The target is a BON domain-containing protein from an Anaerolineae bacterium.

Target sequence: METTVKTRPDEDILEDIREFIRGYDPLKRDRGHLQYTSDKGHVVLIGHTRTTKSRRVLVDNVPDIPGVVSVDSAHLYDDESLRFEVGRVLPRGTFVRVNYGTVVITGTLPKGVEEKAVIEAVKAVPGVRADKVVTEFI

Starting binder sequence: QRYSEDEMYQILQRILKENPEAADEFIYLFKNFMAQFLEEIEELEDLSEEQIAEEFEDAVLTFIYMFIMYKLNQ

Every gain, loss and neutral effect described here is a computational estimate, as is every structure; none has been measured.

The first candidate carries D46G and scores above the starting design. Binder position 46 lies in a loop and has no lasting contact with the target as either aspartate or glycine, so the contacts do not explain the gain. Glycine's backbone freedom may suit the loop. This candidate becomes the template, the design on which new substitutions are made and against which they are judged.

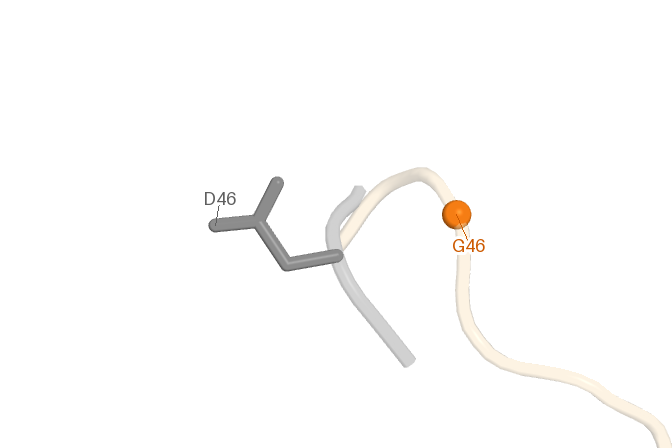
D46G, with the old binder laid onto the new pose, the old side chain gray and the new one orange; target residues, blue in close-ups, are too distant to appear here. The close-ups each come from a single predicted structure, whose polar contacts are dashed; the description keeps to bonds found in a majority of the models.

N32Q, in the binder's second helix, is predicted to be strongly deleterious. Like asparagine, glutamine hydrogen-bonds to the backbone of target Thr94 and Val96 and rests against Phe95, and it adds packing on Val96. However, binder Phe33 loses its contacts with target Glu80, Arg83 and Phe84. In this template, the longer amide may fit only at its neighbor's expense, so Asn32 stays.

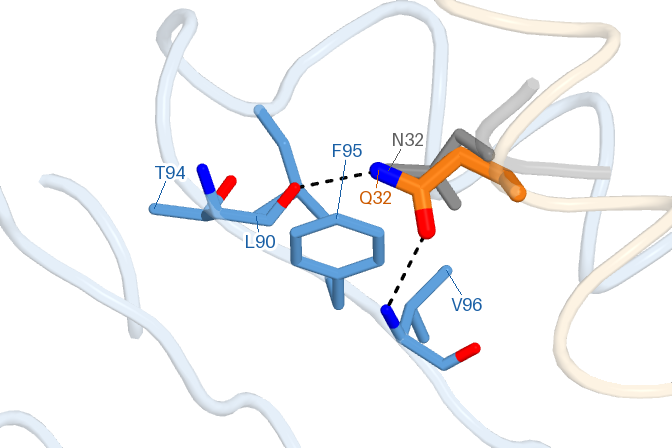
N32Q beside target Leu90, Thr94, Phe95 and Val96.

With E40D, the predicted effect is neutral. Aspartate is shorter than glutamate but forms the same salt bridges with target Arg50 and Arg97, suggesting that either acid can reach these flexible side chains. The template keeps Glu40.

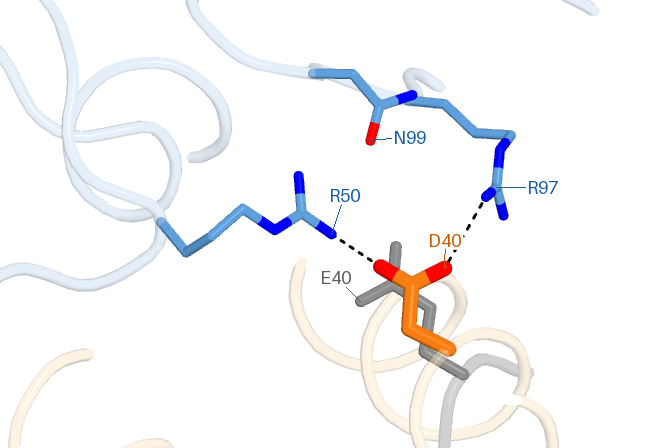
E40D with target Arg50, Arg97 and Asn99.

The Q36N candidate scores far below the template. Binder Gln36 lies against target Arg83 and Arg97 while hydrogen-bonding to Asn99 and the Val98 backbone. Asparagine bonds instead to Arg83 and the Val96 backbone, and the links from binder Asn32 to target Thr94 and from binder Glu40 to target Arg97 disappear. Glutamine's reach along the target strand appears to matter, and it is retained.

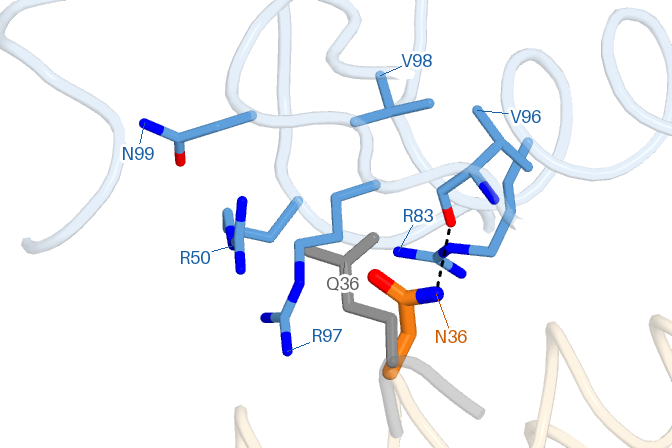
Q36N among target Arg50, Arg83 and Val96 through Asn99.

Together, E25Q and F33R are predicted to be very harmful. Binder position 25 only grazes target Arg92 before and after. Arg33 forms a salt bridge with target Glu80, but gives up phenylalanine's packing on Phe84 and brings a positive charge close to Arg83. Binder Gln36 also loses its bond to target Asn99. Charge repulsion is a plausible cause, though the substitutions are not tested separately. Neither is kept.

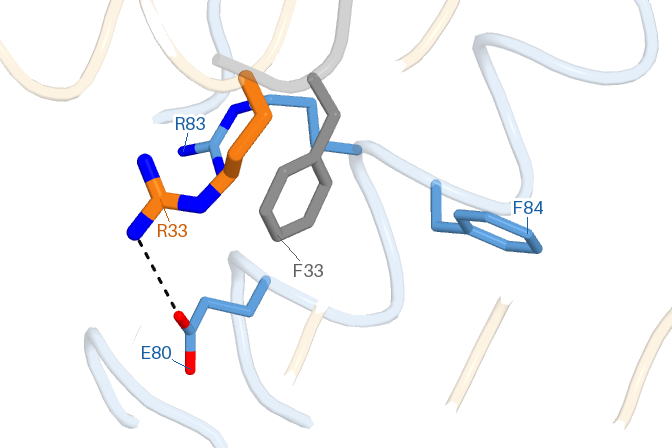
F33R with target Glu80, Arg83 and Phe84.

F37T is predicted to be beneficial. Phe37, on the binder's second helix, has no steady partner on the target, whereas threonine hydrogen-bonds to target Arg83. A small polar residue probably suits this charged patch better than an idle aromatic ring, even though binder Glu40 loses its salt bridge to target Arg97. Thr37 joins Gly46 in the template.

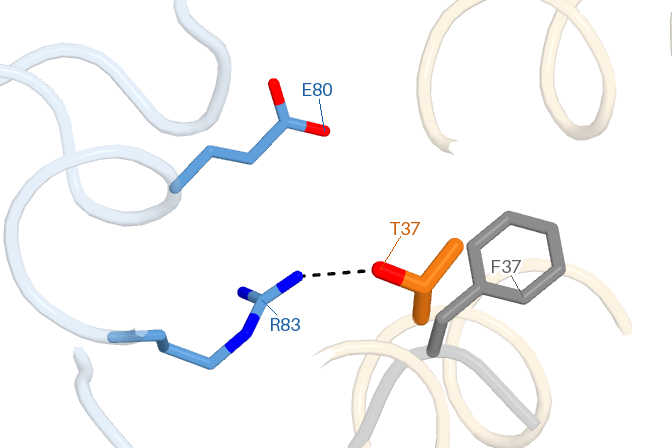
F37T beside target Glu80 and Arg83.

In the binder's third helix, Y70W is predicted to be harmless. Tryptophan lies against target Phe84 and Arg88 just as tyrosine does. Either ring can cover these side chains, and the larger one finds no new partner, so Tyr70 remains.

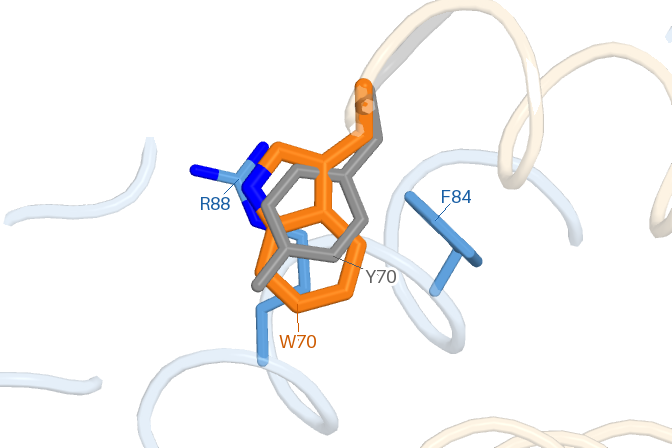
Y70W against target Phe84 and Arg88.

The Y28F candidate scores level with the template. Removing the hydroxyl from binder Tyr28 ends its hydrogen bonds to the backbone of target Pro91 and Thr94. Phenylalanine still packs on Arg92 and now meets Leu90, which may compensate. The substitution is not carried forward.

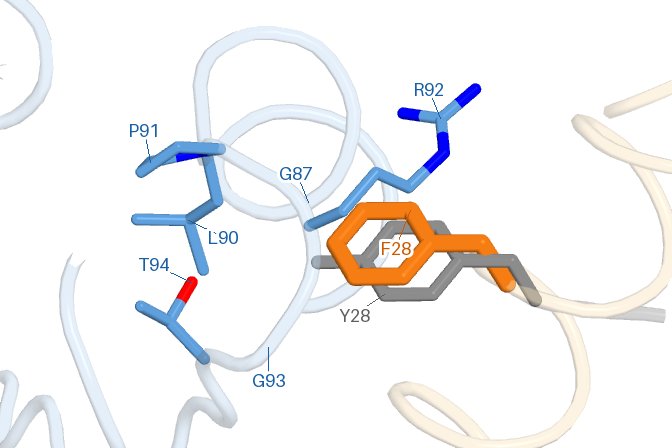
Y28F near target Gly87 and the stretch from Leu90 to Thr94.

Combining E25W with T62Y gives a candidate that scores below the template. Trp25 only brushes target Leu90 and Arg92. In the third helix, Tyr62 keeps threonine's contact with target Thr52 and adds packing and a hydrogen bond with Ser81. These added contacts do not account for the decline, and either substitution could be responsible. Both are dropped.

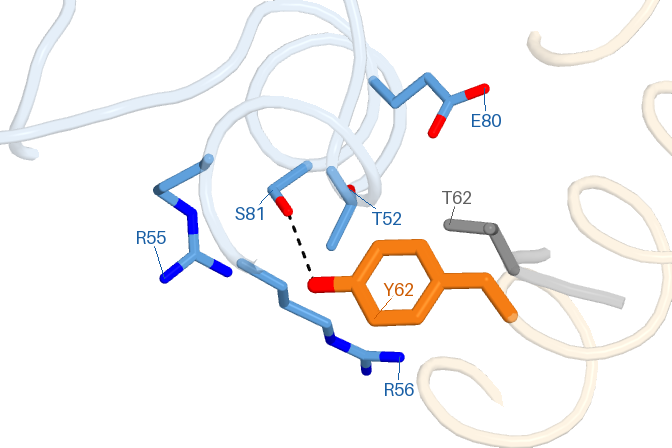
T62Y among target Thr52, Arg55, Arg56, Glu80 and Ser81.

D58S makes no appreciable difference to the prediction. Asp58, in the binder's third helix, forms a salt bridge with target Lys53, which serine hardly reaches. That ion pair seems to contribute little, as is common for salt bridges exposed to water. The template is unchanged.

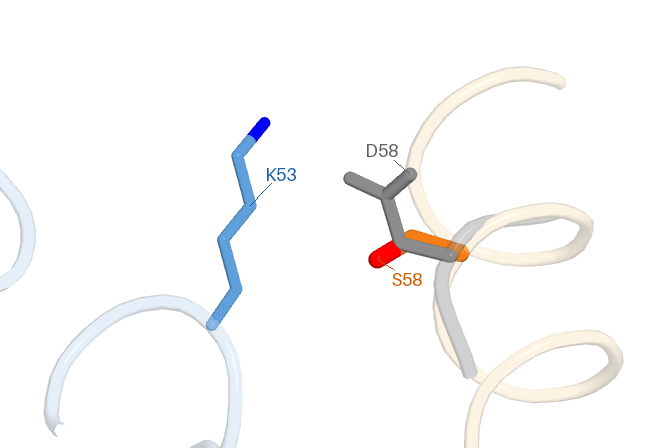
D58S next to target Lys53.

The pair Y28H and F33V is predicted to be helpful. Where binder Tyr28 bonds to the backbone of target Pro91 and Thr94, histidine bonds to that of Gly87 and Leu90, and it packs on Leu90 as well as Arg92. Val33 keeps the backbone hydrogen bond to target Arg83 and the packing on Phe84, while trading contact with Glu80 for packing on Arg83.

Nearby, binder Leu29 gains contact with target Phe84, binder Asn32 with target Val96, and binder Gln36 hydrogen-bonds to target Arg83. The smaller side chains may let the second helix settle more snugly, although neither can be credited alone. Both enter the template.

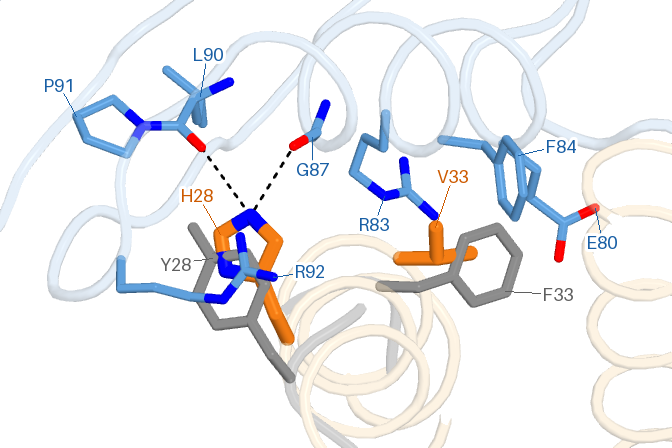
Y28H and F33V with target Glu80, Arg83, Phe84, Gly87, Leu90, Pro91 and Arg92.

E25M scores far below this new template. Binder Glu25 only skims target Arg92, and methionine makes no steady contact. Yet the pose shifts, and hydrogen bonds are lost from binder Gln36 to target Arg83 and Asn99, and from binder Thr37 to target Glu80. An acid near Arg92 may help orient the binder, which would fit the declines of the earlier paired candidates that removed it, but so faint a contact is weak evidence. Glu25 stays.

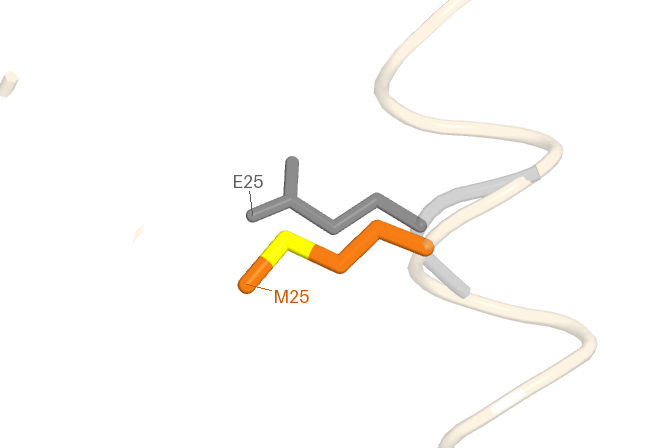
E25M, with the old binder laid onto the new pose and no target residue near enough to draw.

N32Q, now made alongside His28, Val33 and Thr37, is predicted to be neutral. Glutamine preserves the bonds to the backbone of target Thr94 and Val96 and the packing on Phe95 and Val96, and also touches Gly87. This time binder position 33 keeps its contacts, perhaps because valine leaves more room than phenylalanine did. A substitution's effect can thus depend heavily on its neighbors. The template retains Asn32.

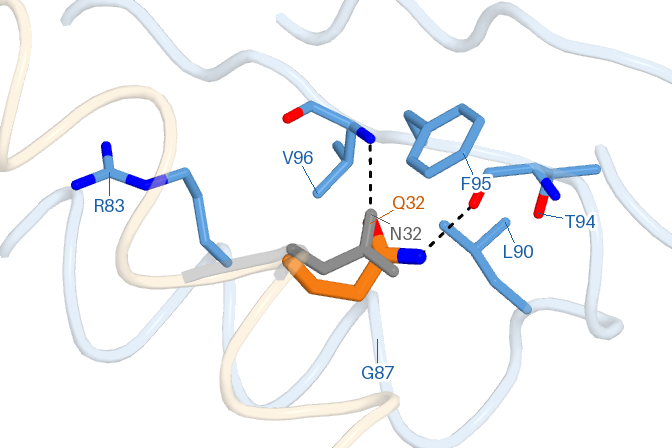
N32Q among target Arg83, Gly87, Leu90, Thr94, Phe95 and Val96.

The loop substitution L44A is predicted to be harmless. Binder Leu44 has only a glancing contact with target Arg29, and alanine has no stable one, so there is apparently little to lose. It is not adopted.

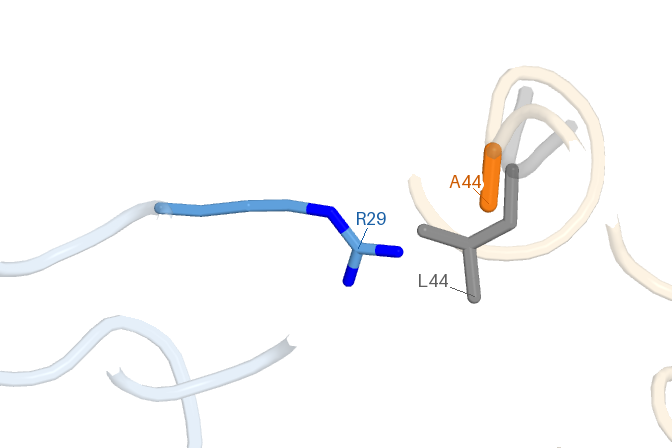
L44A near target Arg29.

Q36V is predicted to be highly deleterious. Binder Gln36 hydrogen-bonds to target Arg83, Asn99 and the Val98 backbone, whereas valine has no polar group and merely packs on Arg97. Binder Val33 and Thr37 also lose their bonds to target Arg83 and Glu80, respectively. A new salt bridge from binder Glu40 to target Arg83 evidently cannot compensate, and Gln36 is kept.

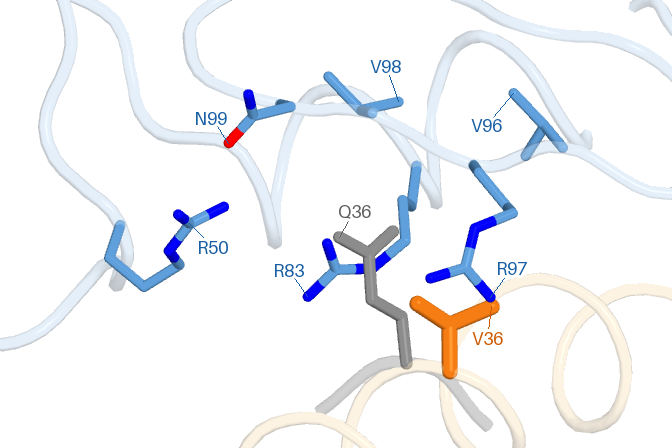
Q36V with target Arg50, Arg83 and Val96 through Asn99.

At the same position, Q36M also scores far below the template. Methionine is about as long as glutamine but lacks its amide, and only packing on target Arg97 survives. Binder His28 loses contacts with target Gly87 and Leu90, while new salt bridges from binder Glu40 and Glu43 to target Arg83 and Arg97 bring no rescue. Taken with asparagine and valine, this suggests that the site needs both length and an amide. The template is unchanged.

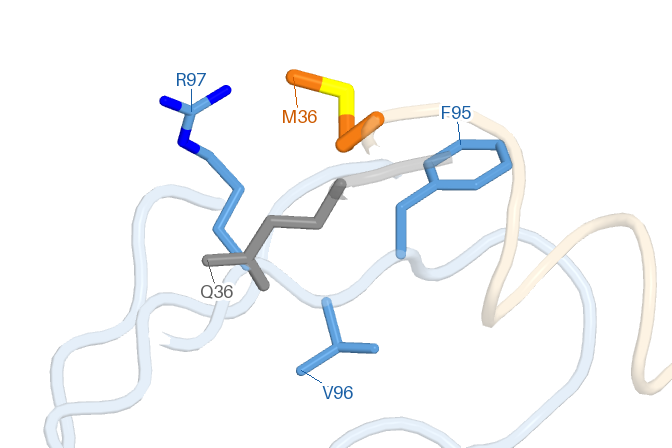
Q36M, with the old binder laid onto the new pose, beside target Phe95, Val96 and Arg97.

When N32Q is paired with T62D, the predicted effect is harmful. Binder Gln32 makes the same contacts as when it was neutral on this template, which points to T62D. Aspartate still touches target Thr52, as threonine does, but places a negative charge near target Glu80, where repulsion is likely. Neither substitution is kept.

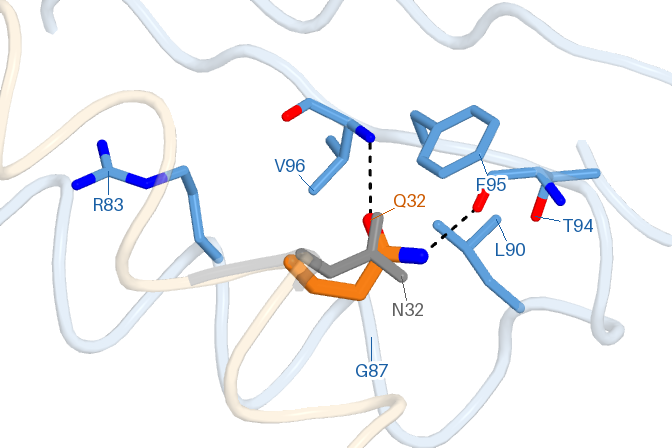
N32Q with target Arg83, Gly87, Leu90, Thr94, Phe95 and Val96.

A candidate with L44W and Y70N scores far below the template. In the binder loop, Trp44 packs on target Thr51 in place of leucine's faint contact with Arg29. Asn70 still meets target Phe84 and Arg88, but a small polar side chain probably covers them less well than tyrosine or tryptophan. The bulky loop residue could also be at fault, and both substitutions are discarded.

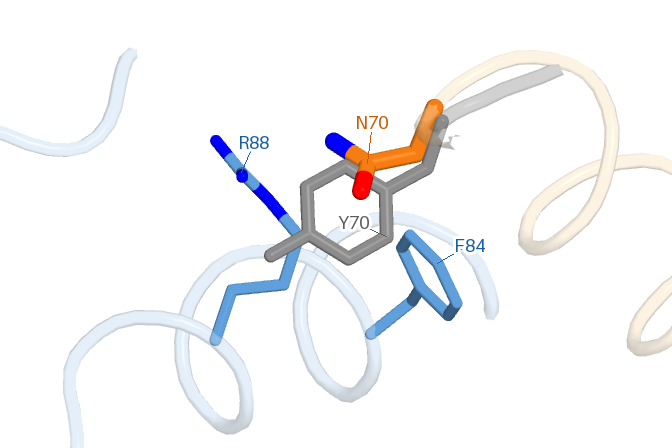
Y70N against target Phe84 and Arg88.

H28S is predicted to be severely harmful. Binder His28 bonds to the backbone of target Gly87 and Leu90 and lies against Leu90 and Arg92, while serine holds none of these. The pose shifts, breaking the salt bridge from binder Asp24 to target Arg92 and the bonds from binder Gln36 and Thr37 to target Arg83 and Glu80. Since tyrosine, phenylalanine and histidine all pack here, a ring probably anchors this end of the helix. His28 stays.

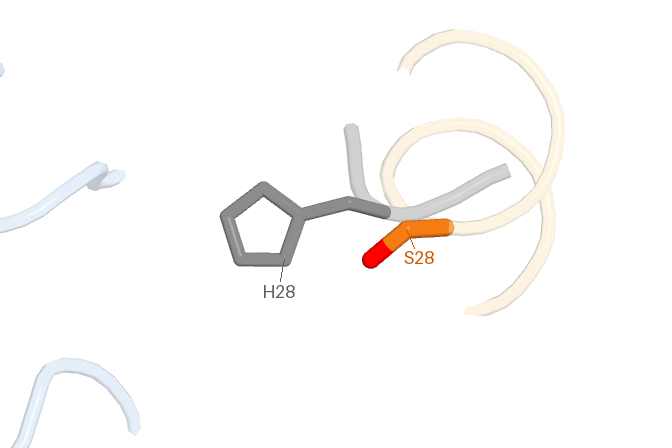
H28S, with the old binder laid onto the new pose and no target residue within drawing range.

The best design overall carries Y28H, F33V, F37T and D46G. It scores far above the starting design, and its interface is predicted with confidence.

Final binder sequence: QRYSEDEMYQILQRILKENPEAADEFIHLFKNVMAQTLEEIEELEGLSEEQIAEEFEDAVLTFIYMFIMYKLNQ

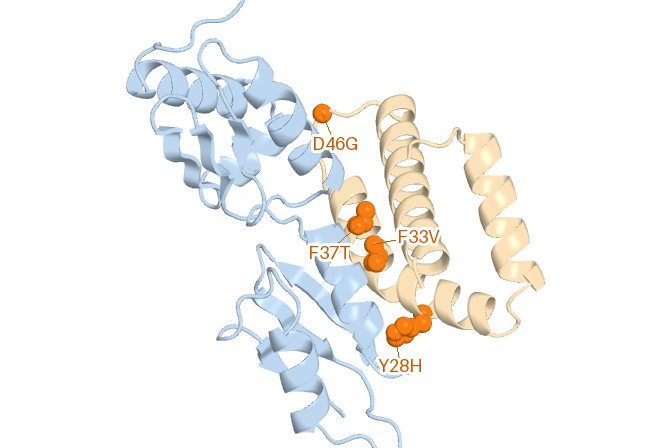
The final complex, with the target pale blue, the binder pale orange and the side chains that differ from the start shown as orange spheres.

Against this target, the predictions favor a binder whose second helix offers amides to the strand running from target Thr94 to Asn99. Binder position 36 is best as glutamine, while position 32 takes asparagine, or glutamine in the improved template. Position 28 calls for a ring against the target loop at Leu90 and Arg92, with histidine alongside Val33 the preferred combination. A small hydrogen-bonding residue at position 37 suits target Glu80 and Arg83. Binder Leu29, Val33, Phe63, Met66, Phe67 and Tyr70 surround target Phe84, and either tyrosine or tryptophan serves at position 70.

Binder acids at positions 24, 39, 40 and 58 pair with the target's basic residues, though Glu40 can be shortened and Asp58 appears dispensable. Away from the main contacts, the predictions favor glycine at binder position 46 and keeping glutamate at 25. They argue against shortening Gln36 or making it nonpolar, against shrinking position 28 to serine, and probably against placing like charges beside target Glu80 or Arg83.